# Antibody substitutions against a pentapeptide repeat-containing protein

The target is a pentapeptide repeat-containing protein from Cyanobacteriota.

Target sequence: MDTCELLKLYAVGERDFPETKLSNADLVGENLSGINLSRSIIWSTNLSNTSLKRANLMLTSLAWSDLSGANLSGANLSGADLSGANLSGADLRGADLSGTILIQVNLAGAIMPDGITQN

Starting antibody Fv: VH: EVQLVQSGAEVKKPGSSVKVSCKASGGSSSRFAASWVRQAPGQGLEWMGGIIPIYDFTNYAQKFQGRVTITADESTSTAYMELSSLRSEDTAVYYCARGNDQESTEPFFFTSWGQGTLVTVSS VL: NFMLTQPHSVSESPGKTVTISCTRSSGSIGKFGLYWYQQRPGSAPTTVIYRYNKRPSGVPDRFSGSIDSSSNSASLTISGLKTEDEADYYCQSFDPSLESAVFGGGTKLTVL

Structure prediction before any mutation:
């Protein structure tokens, strides 16, 4: 599925996109609040400043993606793979990070699930 | 530690197919990712393709597109690689390789290698 | 897509230090992962460095990995060379555009 197709379906109210492949995509600043992208592959994708509030990203691979400044508050990231991702300045308040892989993640200035800002 | 055991050596005629198996033991992972890497005599390592079953994702190197099929059976922890329309230049050692849950979580990077399967294509 | 370029061969005496380079032609060396594999003659490869500079259990600390952003390259450094280190060494990274693993051409290390 390409970015344009995803955004069109989202705009008409579709929220369920499990097992979707969105690698190498540009979604800068998009509003994807409440989207279900569980078990998806989202490698090397630009999601900077995107709203993903309460998104379902369970078991999704976001390796090498740019999530800088993204709003992930209340998102389900349980079991997600964020290896090498940029989460600088992201809002993770209330996010579920149970079993999330955070290897080589940039968390500078991120607001962690407990509300504490990461140095 | 994951151990990978491959099926035995095969001798094939040009135009036939070969299917090599790779059974994993000593680990478990919902992120099971397996690759097949070949090495022709005197040559370097060449990635053929890989599979990540939890994402229903399979990808192949362009050189092998249309001739290679990689599958996995999670219930037996076994991956398979089938190469069709064999040519003499397909004579090589075929390795399976994968990461583990703790050290190699990135897709298509390896901490465990199979012993290799020699496939010889000759008339 | 991109290439990983390694020297074809290097040699050094036992007890000395050798460095094997791996240069990525496009995209950052430090972004998409970098592993090193050792292959002794007649054997399957084994992993000696994962994630740029980490050693798997059982790999001696005389093996180390590093990256240099200015030259867009990685290095495998082997100190205190032993005759058993004589092998082919491959670097590997990931091509996000092709969603594929990419190996360097390999470096034959001879210990004289």
């Amino acid at each position: 599925m390409d970015t344009c197709e995803l955004l069109k379906l989202y705009a008409v109210g579709e929220r369920d996109f499990p097992e979707t492949k969105l690698s190498n995509a540009d979604l800068v600043g998009e509003n994807l609040s409440g989207i279900n992208l569980s078990r998806s592959i989202i490698w090397s994708t630009n999601l900077s400043n995107t709203s993903l509030k309460r998104a379902n990203l369970m078991l999704t691979s976001l390796a090498w993606s740019d999530l800088s400044g993204a709003n992930l508050s209340g998102a389900n990231l349980s079991g997600a793979d964020l290896s090498g991702a940029n989460l600088s300045g992201a809002d993770l308040r209330g996010a579920d990070l149970s079993g999330t892989i955070l290897i080589q993640v940039n968390l500078a200035g991120a607001i962690m699930p407990d509300g504490i800002t990461q140095n | 530690e994951v151990q990978l055991v491959q099926s035995g050596a095969e001798v094939k005629k040009p135009g036939s197919s070969v299917k090599v198996s790779c059974k994993a033991s000593g680990g478990s992972s919902s992120r099971f990712a397996a690759s097949w890497v070949r090495q022709a005599p005197g040559q370097g390592l060449e990635w053929m393709g890989g599979i990540i079953p939890i994402y229903d994702f399979t990808n192949y190197a362009q050189k092998f597109q249309g001739r290679v099929t990689i599958t996995a059976d999670e219930s037996t922890s076994t991956a398979y690689m089938e190469l069709s329309s064999l040519r003499s230049e397909d004579t090589a050692v075929y390795y399976c390789a994968r990461g583990n849950d703790q050290e190699s979580t990135e897709p298509f990077f390896f901490t465990s290698w199979g012993q290799g399967t020699l496939v010889t294509v000759s008339s | 897509n991109f290439m990983l370029t390694q020297p074809h061969s290097v040699s050094e005496s036992p007890g000395k230090t050798v460095t094997i380079s791996c240069t990525r032609s496009s995209g950052s060396i430090g972004k998409f992962g970098l592993y090193w594999y050792q292959q002794r003659p007649g054997s399957a490869p084994t992993t000696v460095i994962y994630r740029y500079n980490k050693r798997p259990s059982g790999v001696p600390d005389r093996f180390s990995g590093s990256i240099d952003s200015s030259s867009n390259s990685a290095s495998l450094t082997i100190s205190g060379l032993k005759t058993e280190d004589e092998a082919d060494y491959y670097c590997q990274s990931f091509d996000p555009s092709l969603e594929s693993a990419v190996f360097g051409g390999g470096t034959k290390l001879t210990v004289l």

All structures and outcomes here are computed rather than measured, so real binding may differ.

## L:Ser97 to Phe

The first mutant changes L:Ser97, a CDR-L3 residue that grazes target Asn24, to Phe. (H: and L: mark the antibody's heavy and light chains, each numbered sequentially; target residues have no prefix.) The model says the substitution leaves the interface about as strong as before, so the starting design remains the incumbent. The ring rests against Asn24, but H:Phe109 loses contact with Trp64, and the two effects may cancel.

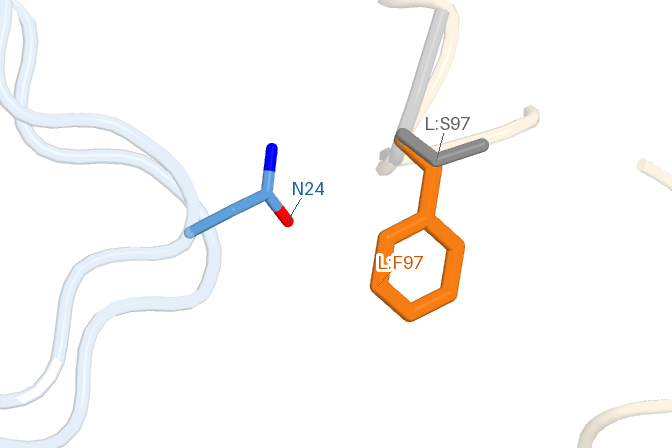
L:Ser97 to Phe beside target Asn24, with the old side chain gray, the new one orange and the target blue. Here and below, any dashes link polar atoms that lie close in one sampled model; the text counts only contacts that most of the models share.

## L:Tyr52 to Leu

L:Tyr52, which lies against Gln104 from CDR-L2, becomes Leu. Our model suggests that this has little effect on recognition, and the incumbent stays. Leu only brushes Gln104, so the ring's contact there is probably worth little.

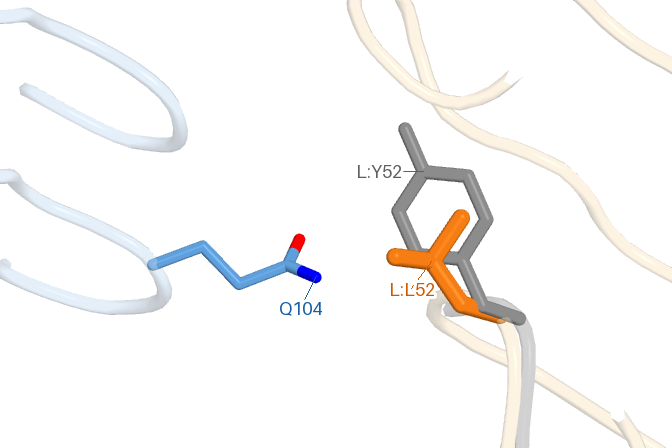
L:Tyr52 to Leu beside target Gln104.

## L:Phe32 to Val

In CDR-L1, Val replaces L:Phe32, which leans on Trp64. Following this substitution, the complex is predicted to be more stable, and the mutant becomes the incumbent. Val keeps the Trp64 contact and adds a backbone hydrogen bond to it. H:Glu106 also gains a hydrogen bond to Trp64, while L:Pro96 loses its backbone bond to Asn24. Removing the bulky phenyl ring may let the loops settle better around the tryptophan.

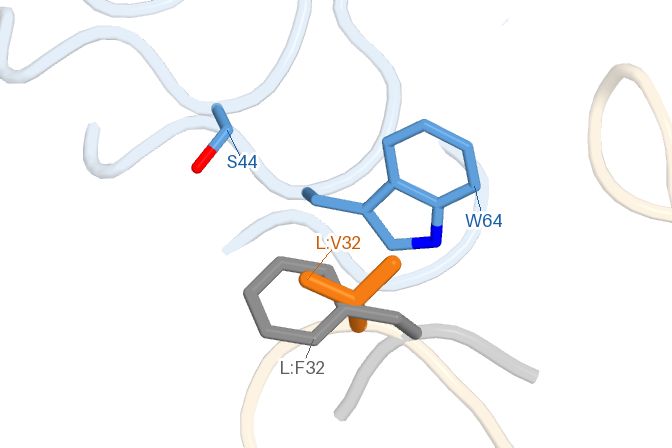
L:Phe32 to Val with target Ser44 and Trp64.

## L:Lys54 to Gln

L:Lys54 in CDR-L2, just within reach of Gln104, becomes Gln. The model says the interface is essentially unchanged, and Lys stays. Gln makes the same glancing contact, suggesting that the positive charge matters little here.

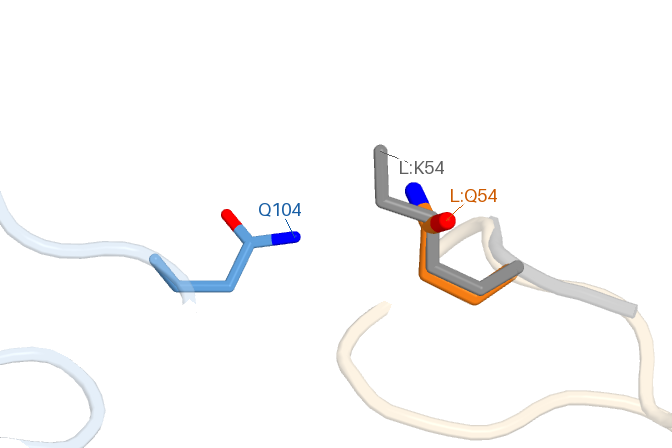
L:Lys54 to Gln beside target Gln104.

## H:Ile54 to Phe

This mutant puts Phe in place of H:Ile54, a CDR-H2 residue that only skims Arg39. Our model suggests that the substitution greatly enhances recognition, and it is carried forward. Phe sits against both Arg39 and Leu59. The longer, flat side chain probably covers surface that Ile cannot reach, and an aromatic ring suits both an arginine and a nonpolar leucine.

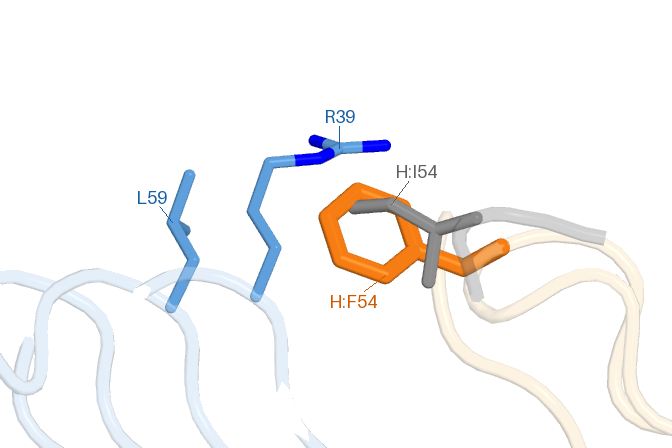
H:Ile54 to Phe with target Arg39 and Leu59.

## H:Ala34 to Ile

H:Ala34 in CDR-H1, which has no lasting contact with the target, becomes Ile. The resulting complex is predicted to be about equally stable, so Ala stays. Ile does not engage the target either. H:Phe108 gains contact with Trp43, without evident benefit.

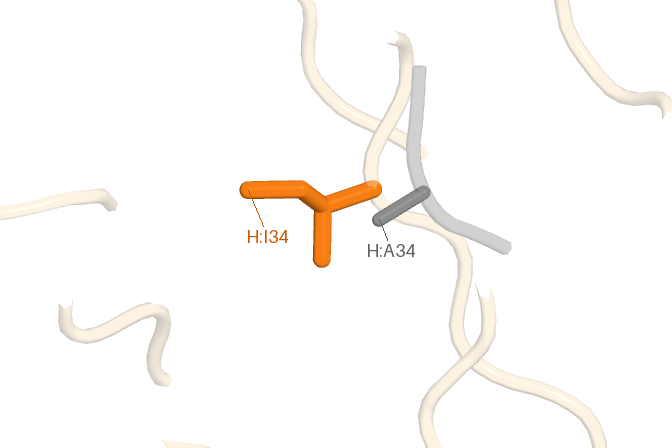
H:Ala34 to Ile, with no target residue near enough to draw.

## H:Phe54 to Gln

Gln replaces H:Phe54, the ring covering Arg39 and Leu59. The model says this weakens the interface severely, and the incumbent keeps Phe. Gln merely grazes Leu59 and Gly79. Neighbouring H:Tyr55 loses its Arg39 contact and its hydrogen bond to the Leu59 backbone, though H:Arg31 gains contact with Ile101. A flexible polar side chain apparently neither covers this patch nor supports the tyrosine as Phe does.

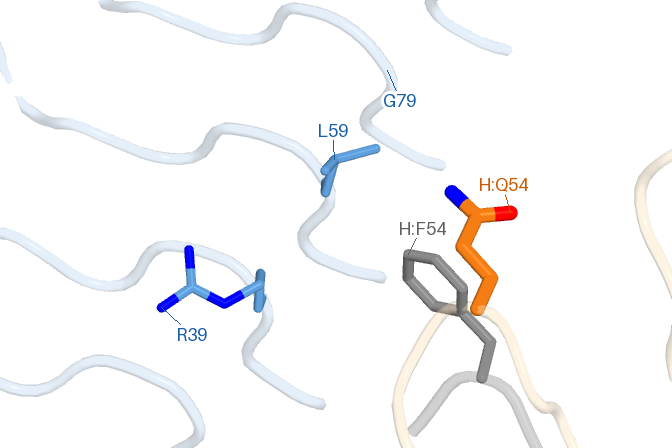
H:Phe54 to Gln with target Arg39, Leu59 and Gly79.

## L:Val32 to His

L:Val32, which touches Trp64 and bonds to it through the backbone, becomes His. Our model suggests that recognition is about the same, and Val stays. His lacks that bond but still meets Trp64 and hydrogen-bonds to Ser44, while H:Thr105 gains a backbone bond to Asp81. This looks like an even trade. Both Val and His are smaller than the original Phe, which may be what suits the site.

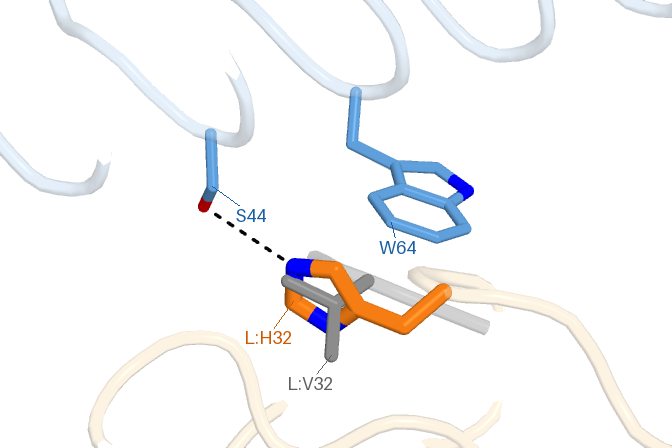
L:Val32 to His with target Ser44 and Trp64.

## H:Phe57 to Ile

In CDR-H2, Ile replaces H:Phe57, which rests against Lys21, Ile41 and Trp43. Following this substitution, the modelled complex is far less stable, so Phe stays. Ile still reaches Ile41 and Trp43 but not Lys21. Hydrophobicity alone seems insufficient, perhaps because a branched side chain cannot offer the broad face of a ring.

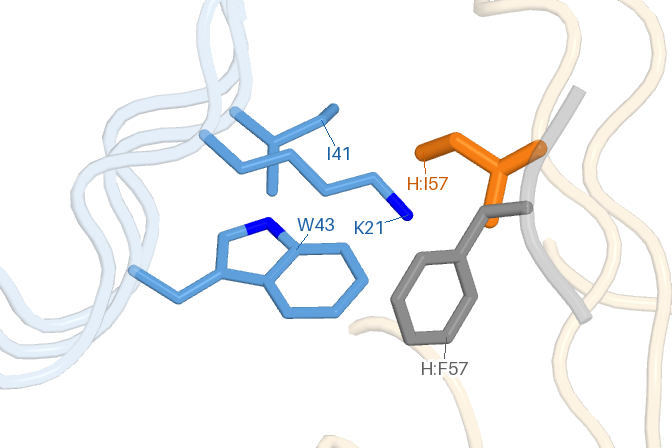
H:Phe57 to Ile with target Lys21, Ile41 and Trp43.

## L:Glu99 to Thr

L:Glu99 in CDR-L3, which hydrogen-bonds to Ser23 and touches Trp43, becomes Thr. The model says this strengthens the interface, and the mutant takes over as incumbent. Thr keeps the Trp43 contact and gives up Ser23, which now bonds to the backbone of L:Pro96. H:Phe108 also comes against Trp43. A small neutral residue may let the loops close in without the cost of partly burying a charge.

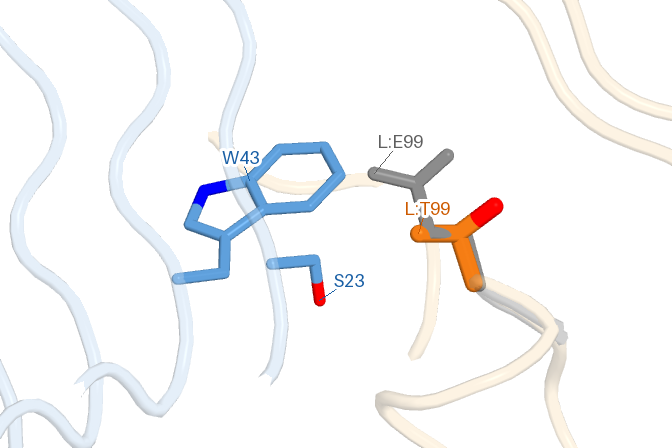
L:Glu99 to Thr with target Ser23 and Trp43.

## H:Phe57 to Met

Met replaces H:Phe57, which in this incumbent contacts Ile41 and Trp43. Our model suggests that the substitution hinders recognition, and it is dropped. Met touches both residues and Lys21 too, while L:Pro96 loses contact with Asn24. Since reaching Lys21 does not make up the loss, the shape and rigidity of the ring probably matter more.

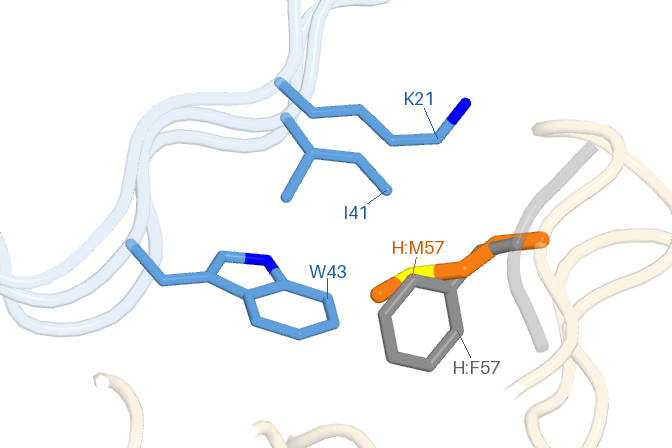
H:Phe57 to Met with target Lys21, Ile41 and Trp43.

## L:Thr99 to Asp

L:Thr99, lying against Trp43, becomes Asp. With this change the complex is expected to be less stable, so Thr stays. Asp keeps the Trp43 contact and hydrogen-bonds to Ser23, and the L:Pro96 backbone bond to Ser23 disappears. This echoes Glu, suggesting that a carboxylate here, on a long or short side chain, competes with a more favorable backbone arrangement.

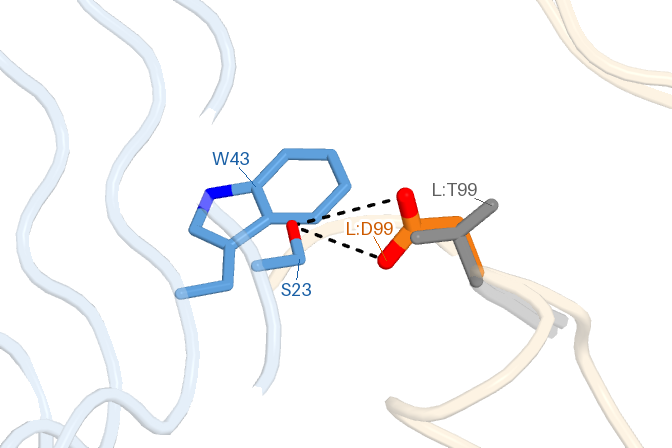
L:Thr99 to Asp with target Ser23 and Trp43.

## H:Tyr55 to Leu

Leu replaces H:Tyr55 in CDR-H2. The tyrosine nestles among Arg39, Ser40, Ile41 and Ser61, hydrogen-bonds to the Leu59 backbone, and bonds through its own backbone to Lys21. The model says the substitution weakens the interface sharply, and Tyr stays. Leu retains only Arg39 and Ile41, and H:Phe54 loses Arg39. The site probably needs the ring's breadth, its hydroxyl or both; this mutant cannot separate them.

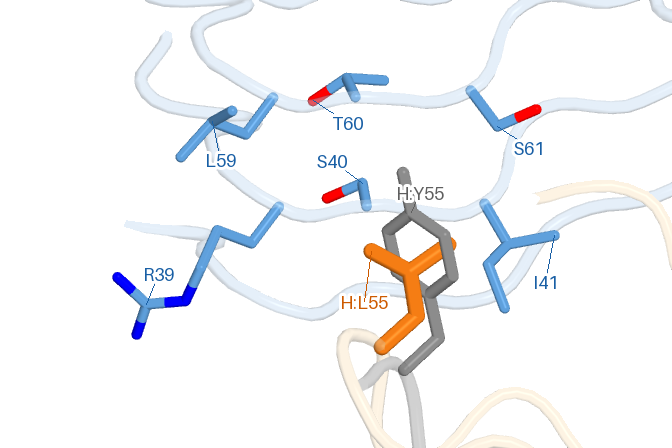
H:Tyr55 to Leu with target Arg39, Ser40, Ile41, Leu59, Thr60 and Ser61.

## H:Ser104 to Gly

H:Ser104 in CDR-H3, in faint contact with Asp81, Ser83 and Ile101, becomes Gly. Our model suggests that recognition is largely unaffected, and the incumbent stands. Gly makes no persistent target contact. H:Thr105 loses a hydrogen bond to Asp81 while H:Tyr55 gains one to the Ser61 backbone, possibly offsetting it.

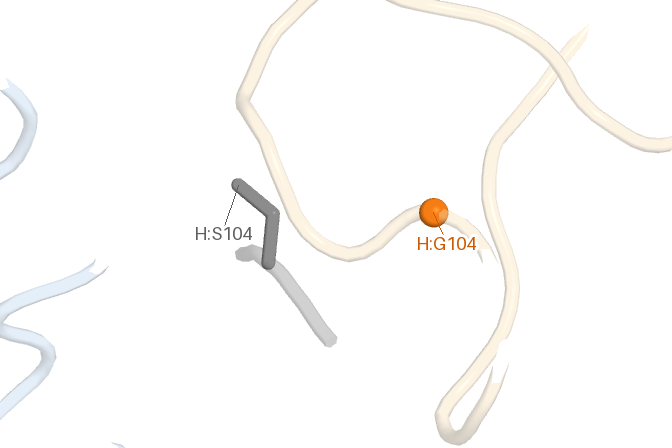
H:Ser104 to Gly, with the old binder overlaid on the new pose and no target residue near enough to draw.

## H:Phe57 to Asp

Asp takes the place of H:Phe57 against Ile41 and Trp43. Following this substitution, the complex is predicted to be much less stable, so Phe remains. Asp forms a salt bridge with Lys21 and touches Ile41 but leaves Trp43. H:Tyr55 also loses Ser40, and L:Pro96 its bond to Ser23. The ion pair evidently cannot repay losing the ring and placing a charge on nonpolar surface.

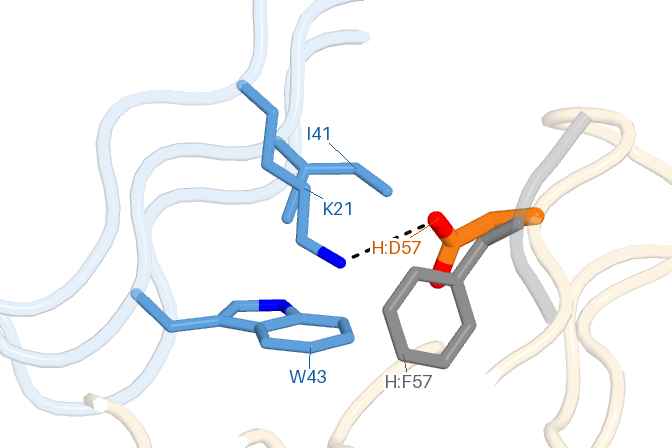
H:Phe57 to Asp with target Lys21, Ile41 and Trp43.

## H:Glu103 to Leu

H:Glu103 in CDR-H3, which contacts Ile103 and makes a backbone hydrogen bond to Ser83, becomes Leu. The model says interface strength holds roughly steady, and Glu stays. Leu only brushes target Ile103, the Ser83 bond goes, and H:Phe108 leaves Trp43. The contacts do not explain why these losses cost so little.

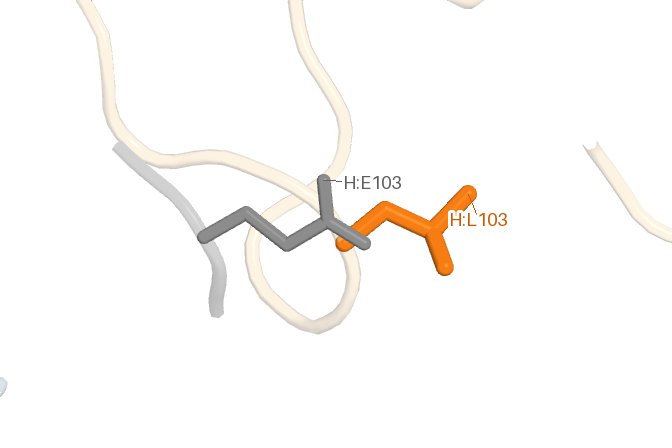
H:Glu103 to Leu, with the old binder overlaid on the new pose and no target residue near enough to draw.

## H:Ser104 to Asn

Asn replaces H:Ser104 at the fringe of Asp81, Ser83 and Ile101. Our model suggests little change in recognition, so the incumbent stands. Asn does not settle against the target, H:Phe54 loses Arg39 and H:Phe108 loses Trp43. Those losses have no evident cost, and with Gly also tolerated, this side chain seems to contribute little.

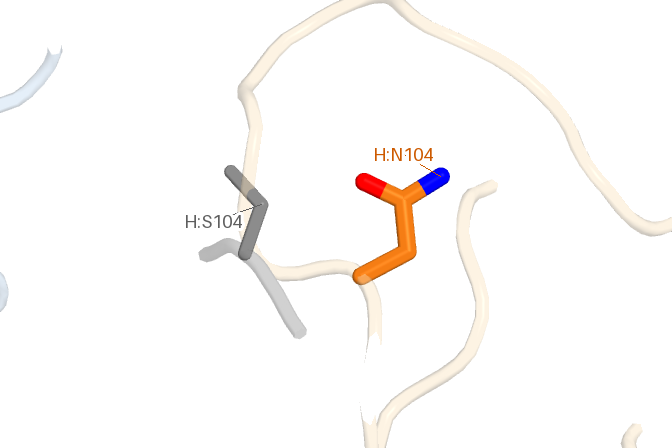
H:Ser104 to Asn, with the old binder overlaid on the new pose and no target residue near enough to draw.

## L:Phe32 to Val, H:Ile54 to Phe and L:Glu99 to Thr together

The best design carries these three substitutions. It is predicted to bind far better than the starting antibody, and its interface is modelled with confidence.

Final sequences: VH: EVQLVQSGAEVKKPGSSVKVSCKASGGSSSRFAASWVRQAPGQGLEWMGGIIPFYDFTNYAQKFQGRVTITADESTSTAYMELSSLRSEDTAVYYCARGNDQESTEPFFFTSWGQGTLVTVSS VL: NFMLTQPHSVSESPGKTVTISCTRSSGSIGKVGLYWYQQRPGSAPTTVIYRYNKRPSGVPDRFSGSIDSSSNSASLTISGLKTEDEADYYCQSFDPSLTSAVFGGGTKLTVL

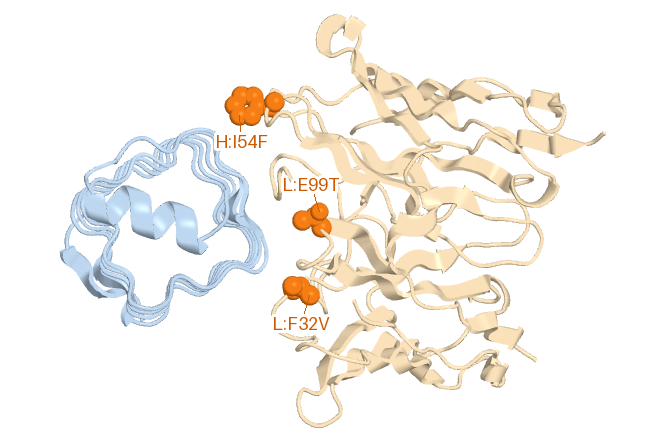
The whole final complex, with the target pale blue, the binder pale orange and the side chains that differ from the start as orange spheres.

Above all, the predictions favor aromatic side chains in CDR-H2: H:Phe54 over Arg39 and Leu59, H:Tyr55 among Arg39, Ser40, Ile41 and Ser61 with a hydrogen bond to the Leu59 backbone, and H:Phe57 on Ile41 and Trp43. Target Trp43 is further surrounded by H:Ile52, H:Glu106, H:Pro107, H:Phe108, L:Phe94 and L:Thr99, where a small neutral side chain is preferred. At L:32, Val or His appears preferable to Phe, although Val's direct contact with Trp64 does not persist in the final model.

Substitutions at the margins, near Asn24, Ser83 and Gln104, make little predicted difference. What the predictions disfavor is a carboxylate at L:99, or a non-aromatic side chain at H:54, H:55 or H:57, even when the replacement offers a hydrogen bond or salt bridge of its own.